The binder covers a surface built mostly from beta strands on its target, a DUF6314 domain-containing protein from Streptoalloteichus. This surface mixes aromatic and aliphatic side chains with charged ones, and the binder, a 63-residue minibinder, meets it with two helices and a loop. The structures and binding outcomes described here all come from computation, and none has been measured.

Target sequence: MNGESTVDSGGPGARRVLGSRAVVEERPATGPADPAGPVTAHHPTPTRALFDSLVGQWALSRTISGFGVFDGTARFRPIQADVLRYREEGELVTATGERGPAYREYFYLLRGERILVCFTDTEPGGRVLHDLLPAGSGAGPLSASAVHHCGRDVYTGHYDFRAPDRFDVRIEVRGPAKDYTIRSTYRRA

Starting binder sequence: MTLKEIFSAIFKAIQKNGGDVTITVEIPPDDDLEKKIKRFVELLKVYKPDAKLTVTIKKIDEK

In silico complex, binder last:
Amino acid sequence: MNGESTVDSGGPGARRVLGSRAVVEERPATGPADPAGPVTAHHPTPTRALFDSLVGQWALSRTISGFGVFDGTARFRPIQADVLRYREEGELVTATGERGPAYREYFYLLRGERILVCFTDTEPGGRVLHDLLPAGSGAGPLSASAVHHCGRDVYTGHYDFRAPDRFDVRIEVRGPAKDYTIRSTYRRA
Amino acid sequence: MTLKEIFSAIFKAIQKNGGDVTITVEIPPDDDLEKKIKRFVELLKVYKPDAKLTVTIKKIDEK
Repeated sequence: MNGESTVDSGGPGARRVLGSRAVVEERPATGPADPAGPVTAHHPTPTRALFDSLVGQWALSRTISGFGVFDGTARFRPIQADVLRYREEGELVTATGERGPAYREYFYLLRGERILVCFTDTEPGGRVLHDLLPAGSGAGPLSASAVHHCGRDVYTGHYDFRAPDRFDVRIEVRGPAKDYTIRSTYRRA
Repeated sequence: MTLKEIFSAIFKAIQKNGGDVTITVEIPPDDDLEKKIKRFVELLKVYKPDAKLTVTIKKIDEK
């Protein structure tokens, strides 16, 4: 049984790729607004504008304090009007230089004035990492914070959408045996 | 088995099993190698927190 490609290596486990078990194509109603039409005259909400602005590719640089770094690319691809498929891929490097490939995926779901960052092991909205309510002062940058509980561990995310071509995510991880910070910088590719 | 091959195998196992995976890694008695594997596994767990990855390292005397 070799590494899996398009070739079936003859073992049942060879067909079970870890990957996204589902790129779920979601068909939820977006609310009482017209199903196909714009929601407001000429001016999307700040959250809608932010959500739409994420589409495309981003250079991603990440540090994980005390553990290592990740460098790669991230892409937000529309799969429905209110759903983006997020995929990042690149290389993990430990503090002592050990290297390996890595990728992961999320759904970003627009729900009213909120953006839900969701795991991909169920339908969009089924399992939420962070439920964001982006807010700002006037027409300036938007930011959001959210908390995710995983057993006794707490993942506090801070999303800072500074410009159309840059955003930052800081996740503070605290638990009985965890105390570290993940800092990600996204720059439009 | 080289360190690079071990890391690639661990990541492939996570990809293959949807994140609930148990892996046993057998190595020679080599404390430095064990530490490197543990560091990479810790980085993986932080990178992909939705995975339920368990890695057991067994040191095998190869006589």

In the starting model, the binder's first helix sets Phe7 against target Glu98, and Phe11 against target Pro101, Ala102 and Tyr103. The second helix supplies most of the other contacts, and the loop after it reaches target Phe119 and Tyr155. Each trial edits the reference, meaning the highest-ranked design up to that point, and is compared with it.

Trial 1 changes leucine 3 to glutamine and tyrosine 47 to phenylalanine, and computed binding goes down. Binder Tyr47, on the second helix, lies among target Phe70, Leu92, Ala102, Tyr103 and Arg104, and hydrogen-bonds to target Glu88. Phenylalanine keeps the ring contacts but lacks the hydroxyl, and the Glu88 bond disappears as the binder shifts. That is a plausible cause, since position 3 only grazes target Glu98 either way.

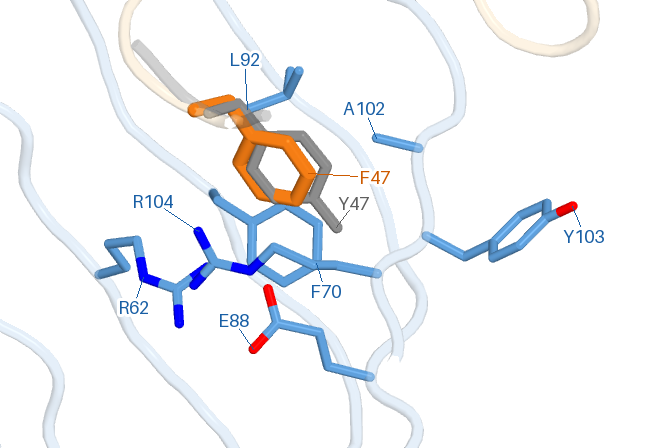
Tyrosine 47 to phenylalanine near target Phe70, Glu88 and Arg104, with the old side chain gray, the new one orange and target residues blue. These views use one predicted model apiece and draw its polar contacts as dashes; the text counts only contacts that most of the models share.

In trial 2, lysine 16 to leucine and tyrosine 47 to glutamate give a far poorer predicted binder. The model cannot place it reliably, so its contacts are unknown. Binder Lys16 has no lasting contact to lose, whereas Glu47 removes a ring and would bring a negative charge near target Glu88, making it the likelier culprit.

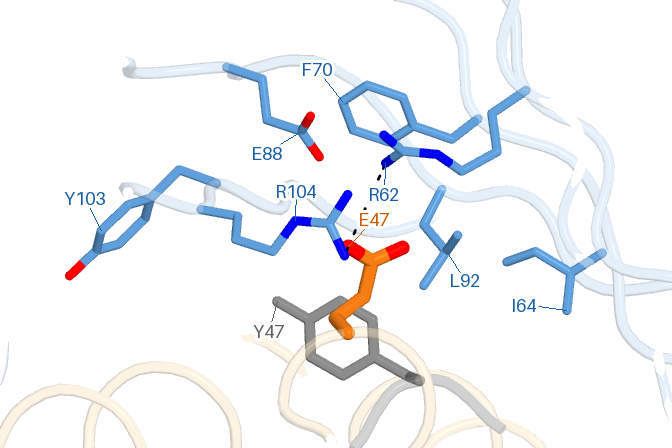
Tyrosine 47 to glutamate, with target Phe70, Glu88, Leu92 and Arg104.

Trial 3 pairs phenylalanine 11 to leucine with arginine 39 to threonine, and it comes out behind in the prediction. Binder Leu11 loses the ring's contacts with target Pro101, Ala102 and Tyr103. On the second helix, the short Thr39 gives up the arginine's hydrogen bond to target Thr96. Either loss could matter.

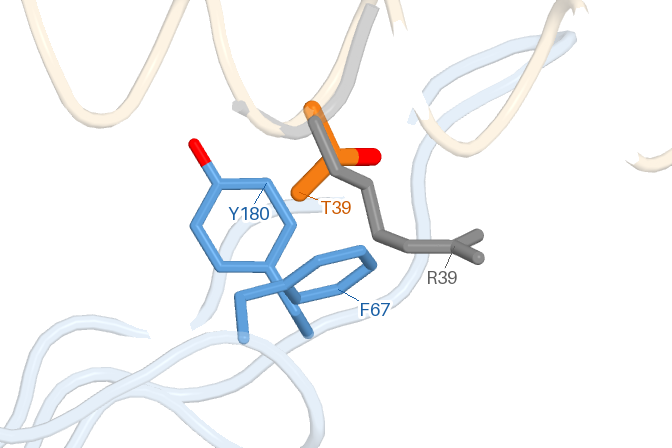
Arginine 39 to threonine, with the old binder superimposed on the new pose and target Phe67 and Tyr180 shown.

Asparagine 17 to isoleucine and tyrosine 47 to arginine, in trial 4, send computed binding sharply down. No dependable complex emerges. Binder Asn17 sits in a loop without a stable target contact. Arg47 could in principle pair with target Glu88, but a flexible, charged chain probably substitutes badly for a ring, especially beside target Arg104.

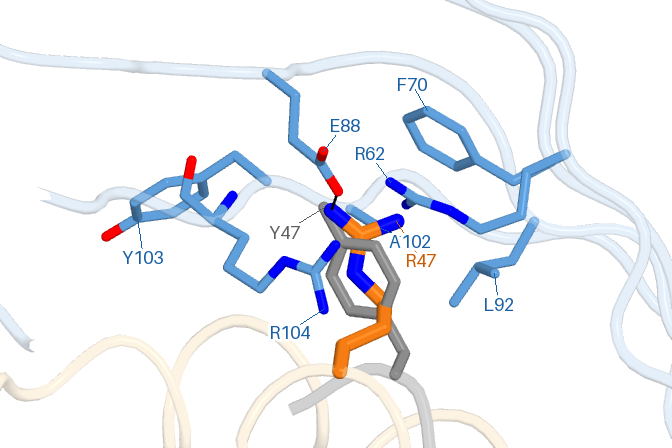
Tyrosine 47 to arginine, with target Phe70, Glu88, Leu92 and Arg104.

Trial 5, glycine 19 to methionine with lysine 36 to asparagine, is predicted to be very harmful. The binder's placement becomes uncertain. Its Lys36 lies against target Glu98 in the reference, and asparagine removes both reach and complementary charge. Binder Gly19 is off the interface, but loop glycines can adopt backbone shapes that other residues resist, so either edit may be responsible.

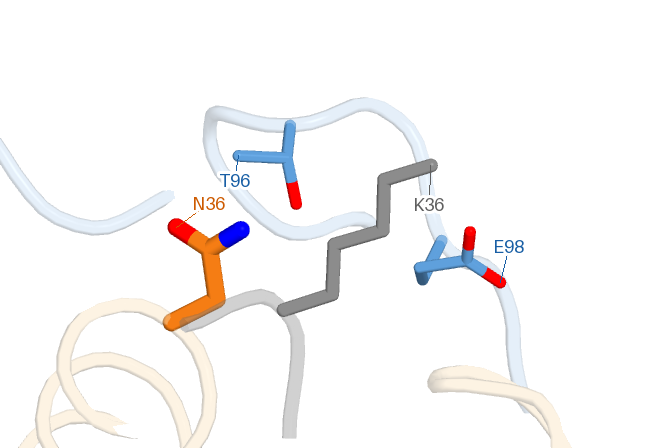
Lysine 36 to asparagine, with target Thr96 and Glu98.

With arginine 39 to leucine and glutamate 42 to methionine, trial 6 ranks far worse. Again the model finds no trustworthy arrangement. Leucine cannot supply binder Arg39's hydrogen bond to target Thr96, and although methionine might seem suited to target Phe67, the neighbor of binder Glu42, the pair strips two charges from the second helix.

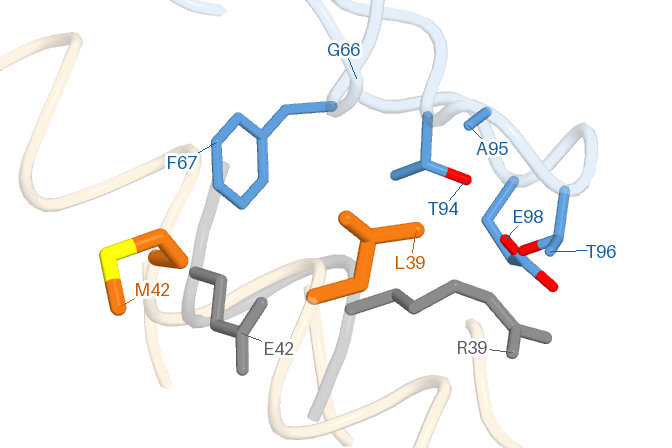
Arginine 39 to leucine and glutamate 42 to methionine, with target Phe67, Thr94, Thr96 and Glu98.

Trial 7 makes phenylalanine 11 to tryptophan and asparagine 17 to methionine, lowering computed binding. Binder Trp11 meets the same target residues as the smaller ring, and Met17 stays clear of the target. The binder moves, however, parting its Glu42 from target Phe67 and loosening its Tyr47 against target Glu88. The extra bulk may disturb the fit while adding no new partner.

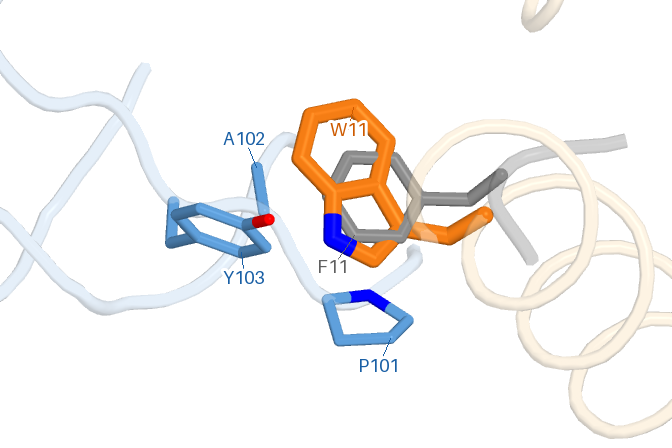
Phenylalanine 11 to tryptophan, with target Pro101, Ala102 and Tyr103.

In trial 8, phenylalanine 7 to tryptophan and lysine 16 to arginine leave the prediction about level. Binder Trp7 reaches beyond target Glu98 to Leu92, Arg99 and Gly100, and hydrogen-bonds to the backbone of target Pro101, which phenylalanine's side chain cannot do. Binder Arg16 makes no lasting contact. The gains may be offset as binder Phe40 leaves target Gly100 and binder Leu43 leaves target Gly68. The edits are not kept.

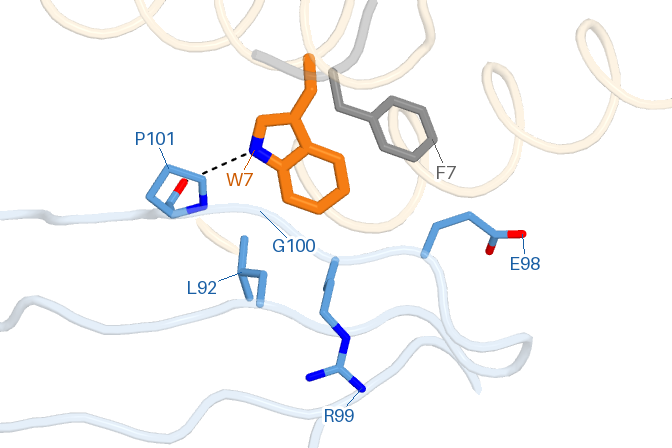
Phenylalanine 7 to tryptophan, with target Leu92 and Glu98 through Pro101.

Trial 9, lysine 16 to alanine with phenylalanine 40 to tyrosine, is predicted to be harmless but brings no gain. Position 16 remains out of contact. Binder Tyr40, on the second helix, trades target Thr94 for Leu92, keeps Gly100 and hydrogen-bonds to the Pro101 backbone. Meanwhile binder Glu42 slips off target Phe67, perhaps canceling the benefit. The starting design remains the reference.

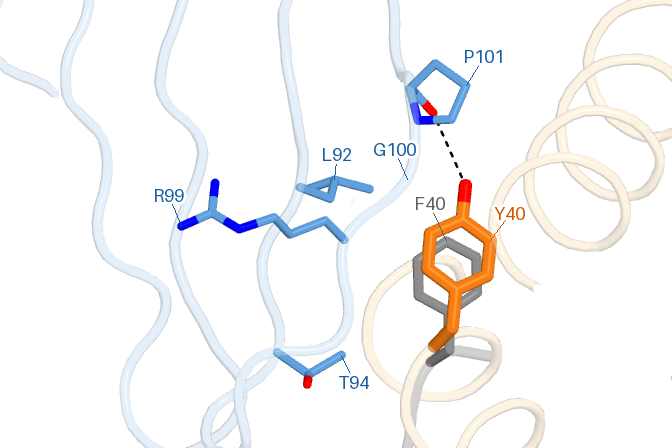
Phenylalanine 40 to tyrosine, with target Leu92, Thr94, Gly100 and Pro101.

Glutamine 15 to leucine and leucine 43 to threonine put trial 10 far behind in the prediction. The modelled complex is too uncertain to interpret. In the reference, binder Leu43 covers target Phe67, Gly68, Leu92, Val93 and Thr94, a largely nonpolar patch that a small, polar threonine would probably fill poorly. Replacing binder Gln15, which rests against target Tyr103, may also contribute.

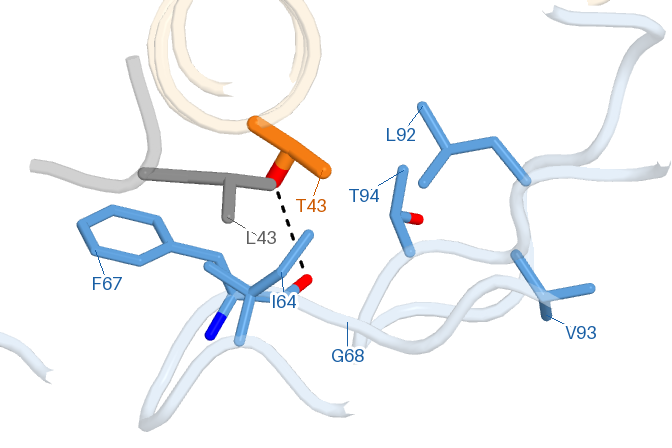
Leucine 43 to threonine, with target Phe67, Leu92, Val93 and Thr94.

Trial 11 combines phenylalanine 11 to leucine with tyrosine 47 to phenylalanine and yields a poorer predicted binder. Here binder Leu11 holds target Pro101 and Ala102 but misses Tyr103, while binder Phe47 again lacks the bond to target Glu88. Both substitutions are conservative, yet each removes a specific interaction.

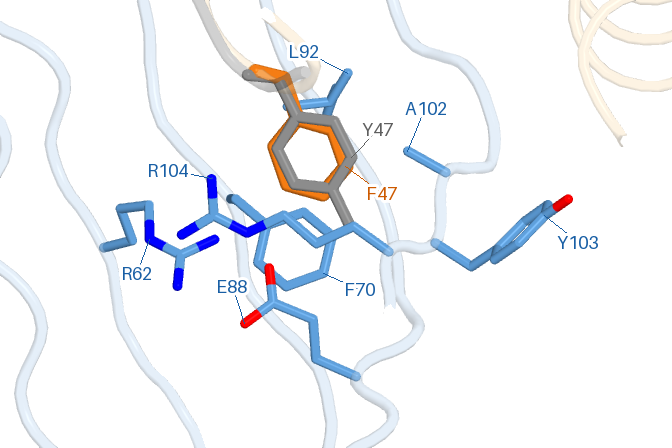
Tyrosine 47 to phenylalanine, with target Phe70, Glu88, Tyr103 and Arg104.

For trial 12, asparagine 17 to leucine and tyrosine 47 to phenylalanine, computed binding drops steeply. The binder has no reliable position on the target. The drop is larger than in the earlier trials with Phe47, so the loop edit may add a cost of its own, although contacts do not explain it.

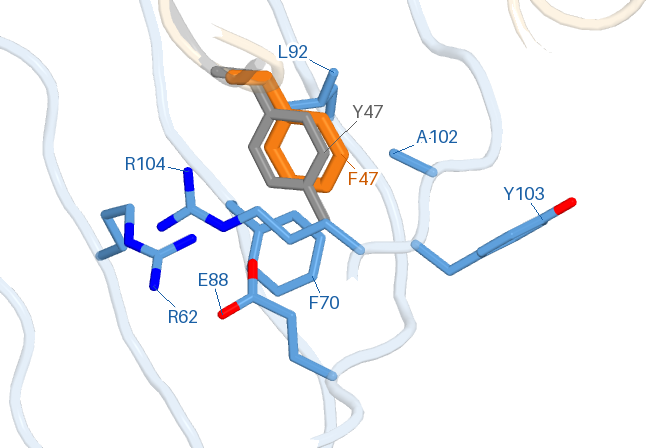
Tyrosine 47 to phenylalanine, with the variant superimposed on the earlier design's pose near target Phe70, Glu88 and Arg104.

Trial 13 changes isoleucine 14 to leucine and lysine 52 to serine, and computed binding goes up. Neither position, one in the binder's first helix and the other in its second strand, holds a contact with the target before or after. The binder settles differently, so the effect may be indirect, but the contacts leave it unexplained. This design becomes the reference.

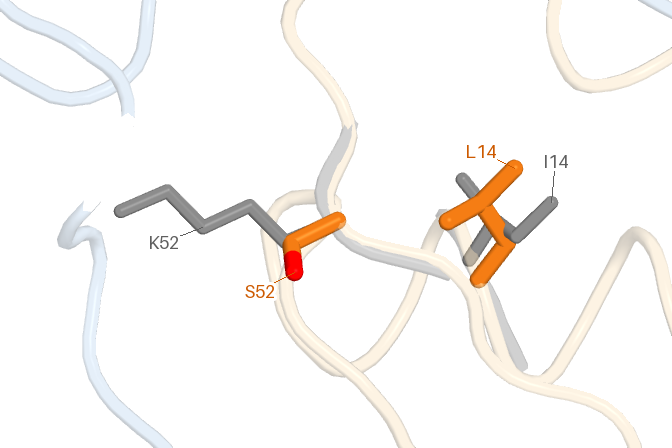
Lysine 52 to serine and isoleucine 14 to leucine, with the old binder superimposed on the new pose and no target residue near enough to draw.

In trial 14, phenylalanine 7 to tryptophan and valine 46 to alanine come out ahead in the prediction. Binder Trp7 exchanges target Glu98 and Arg99 for Leu92, keeps Gly100 and again bonds to the Pro101 backbone. On the second helix, Ala46 releases target Ile64 but stays against Phe67 and Tyr180, gaining a backbone hydrogen bond to the latter.

The binder also shifts: its Tyr47 reaches target Ile64 while easing away from Glu88, its Pro49 meets target Phe119, and its Asp50 forms a salt bridge with target Arg127. Trp7 brought no gain in trial 8, so its surroundings may matter, with the smaller Ala46 possibly letting the helix settle. Both edits are carried forward.

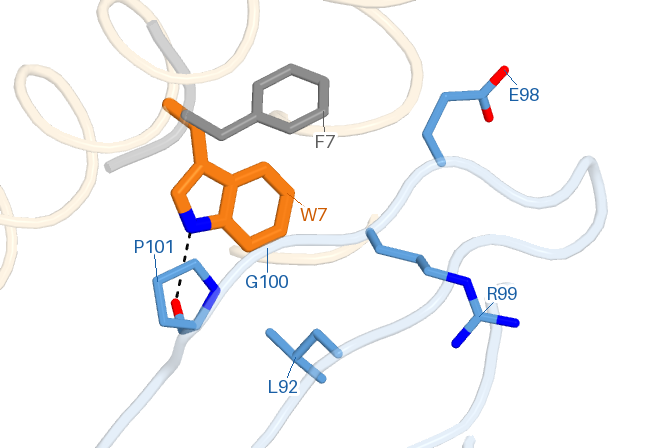
Phenylalanine 7 to tryptophan, with target Leu92, Glu98, Gly100 and Pro101.

Trial 15, glycine 18 to arginine with phenylalanine 40 to isoleucine, gives a better predicted binder. In the reference, binder Phe40 only brushes target Thr94, whereas Ile40 lies against target Glu98. Binder Arg18 loses the glycine's faint contact with target Asp121. Binder Tyr47 nestles against target Glu88 again, though Ala46 loses its backbone bond. With Trp7 present, a smaller residue at 40 may fit more easily, but neither edit is tested alone. Both join the reference.

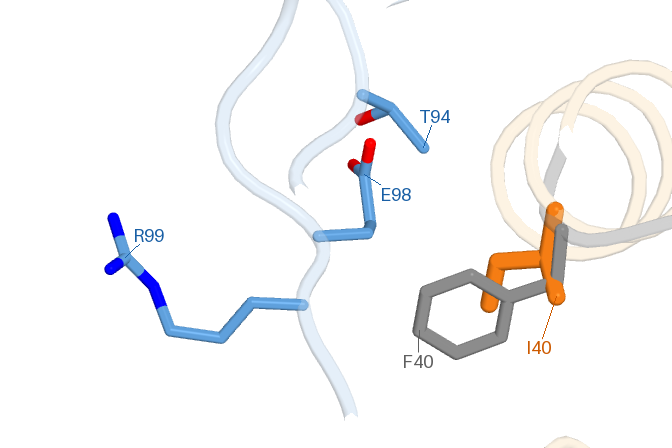
Phenylalanine 40 to isoleucine, with target Thr94, Glu98 and Arg99.

Serine 8 to glutamine and phenylalanine 11 to leucine make trial 16 rank much worse. Position 8 is out of contact either way, but binder Leu11 leaves target Ala102 and Tyr103 for Gly100. Binder Trp7 slides toward target Thr94 and Glu98 and loses its Pro101 bond, and binder Lys36 parts from Glu98. This suggests that Phe11 helps keep the first helix in place.

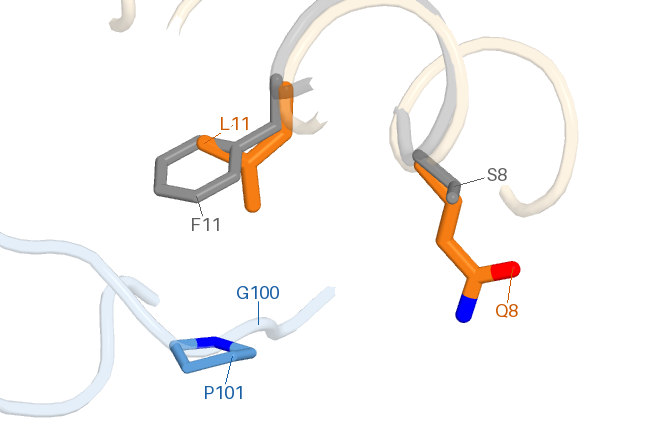
Phenylalanine 11 to leucine and serine 8 to glutamine, with the old binder superimposed on the new pose beside target Gly100 and Pro101.

Trial 17 makes alanine 51 to serine and lysine 58 to isoleucine, and computed binding is essentially unchanged. In the binder's loop, Ser51 makes only a glancing new contact with target Tyr155 and Lys178, while strand position 58 remains off the interface. Neither edit is kept.

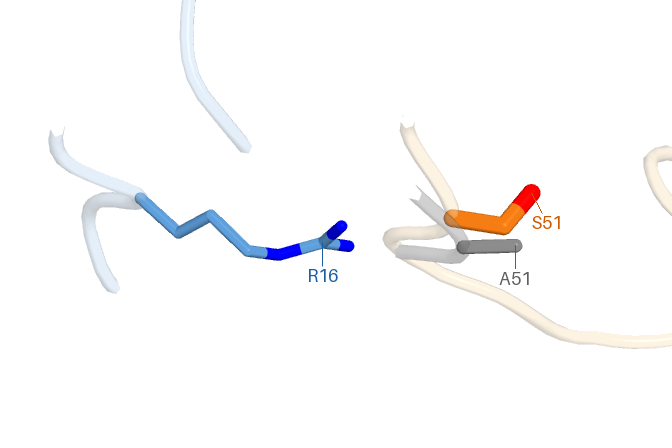
Alanine 51 to serine, with target Arg16.

The best design overall is that of trial 15, carrying Trp7, Leu14, Arg18, Ile40, Ala46 and Ser52. It is a far better predicted binder than the start, and its interface is modelled with confidence.

Final binder sequence: MTLKEIWSAIFKALQKNRGDVTITVEIPPDDDLEKKIKRIVELLKAYKPDASLTVTIKKIDEK

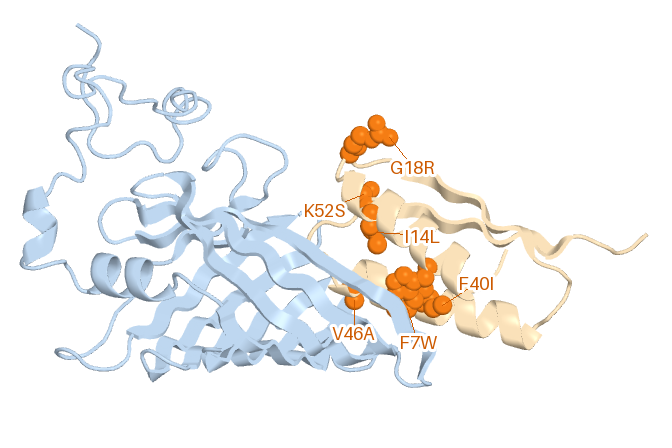
The whole final complex, with the target pale blue, the binder pale orange and the side chains that differ from the start as orange spheres.

On this target, the predictions favor a nonpolar center bordered by well-placed polar groups. Binder position 47 suits tyrosine, with its ring among target Phe70, Leu92 and Tyr103 and its hydroxyl toward Glu88. Binder Leu43 covers the adjoining nonpolar patch, and binder Phe11 fits against target Ala102 and Tyr103. Tryptophan at binder position 7 reaches the target's Pro101 backbone and does best alongside the smaller Ile40 and Ala46.

Around this center, the models favor keeping binder Lys36 and Arg39 by target Glu98 and Thr96, binder Gln15 by target Tyr103, and binder Asp50 by target Arg127 and His148. They argue against a charge or a missing hydroxyl at binder position 47, leucine or tryptophan at 11, a small polar residue at 43, and hydrophobic replacements in the loop at 17 and 19. Because every edit is tried with a partner, these preferences are inferences from combinations.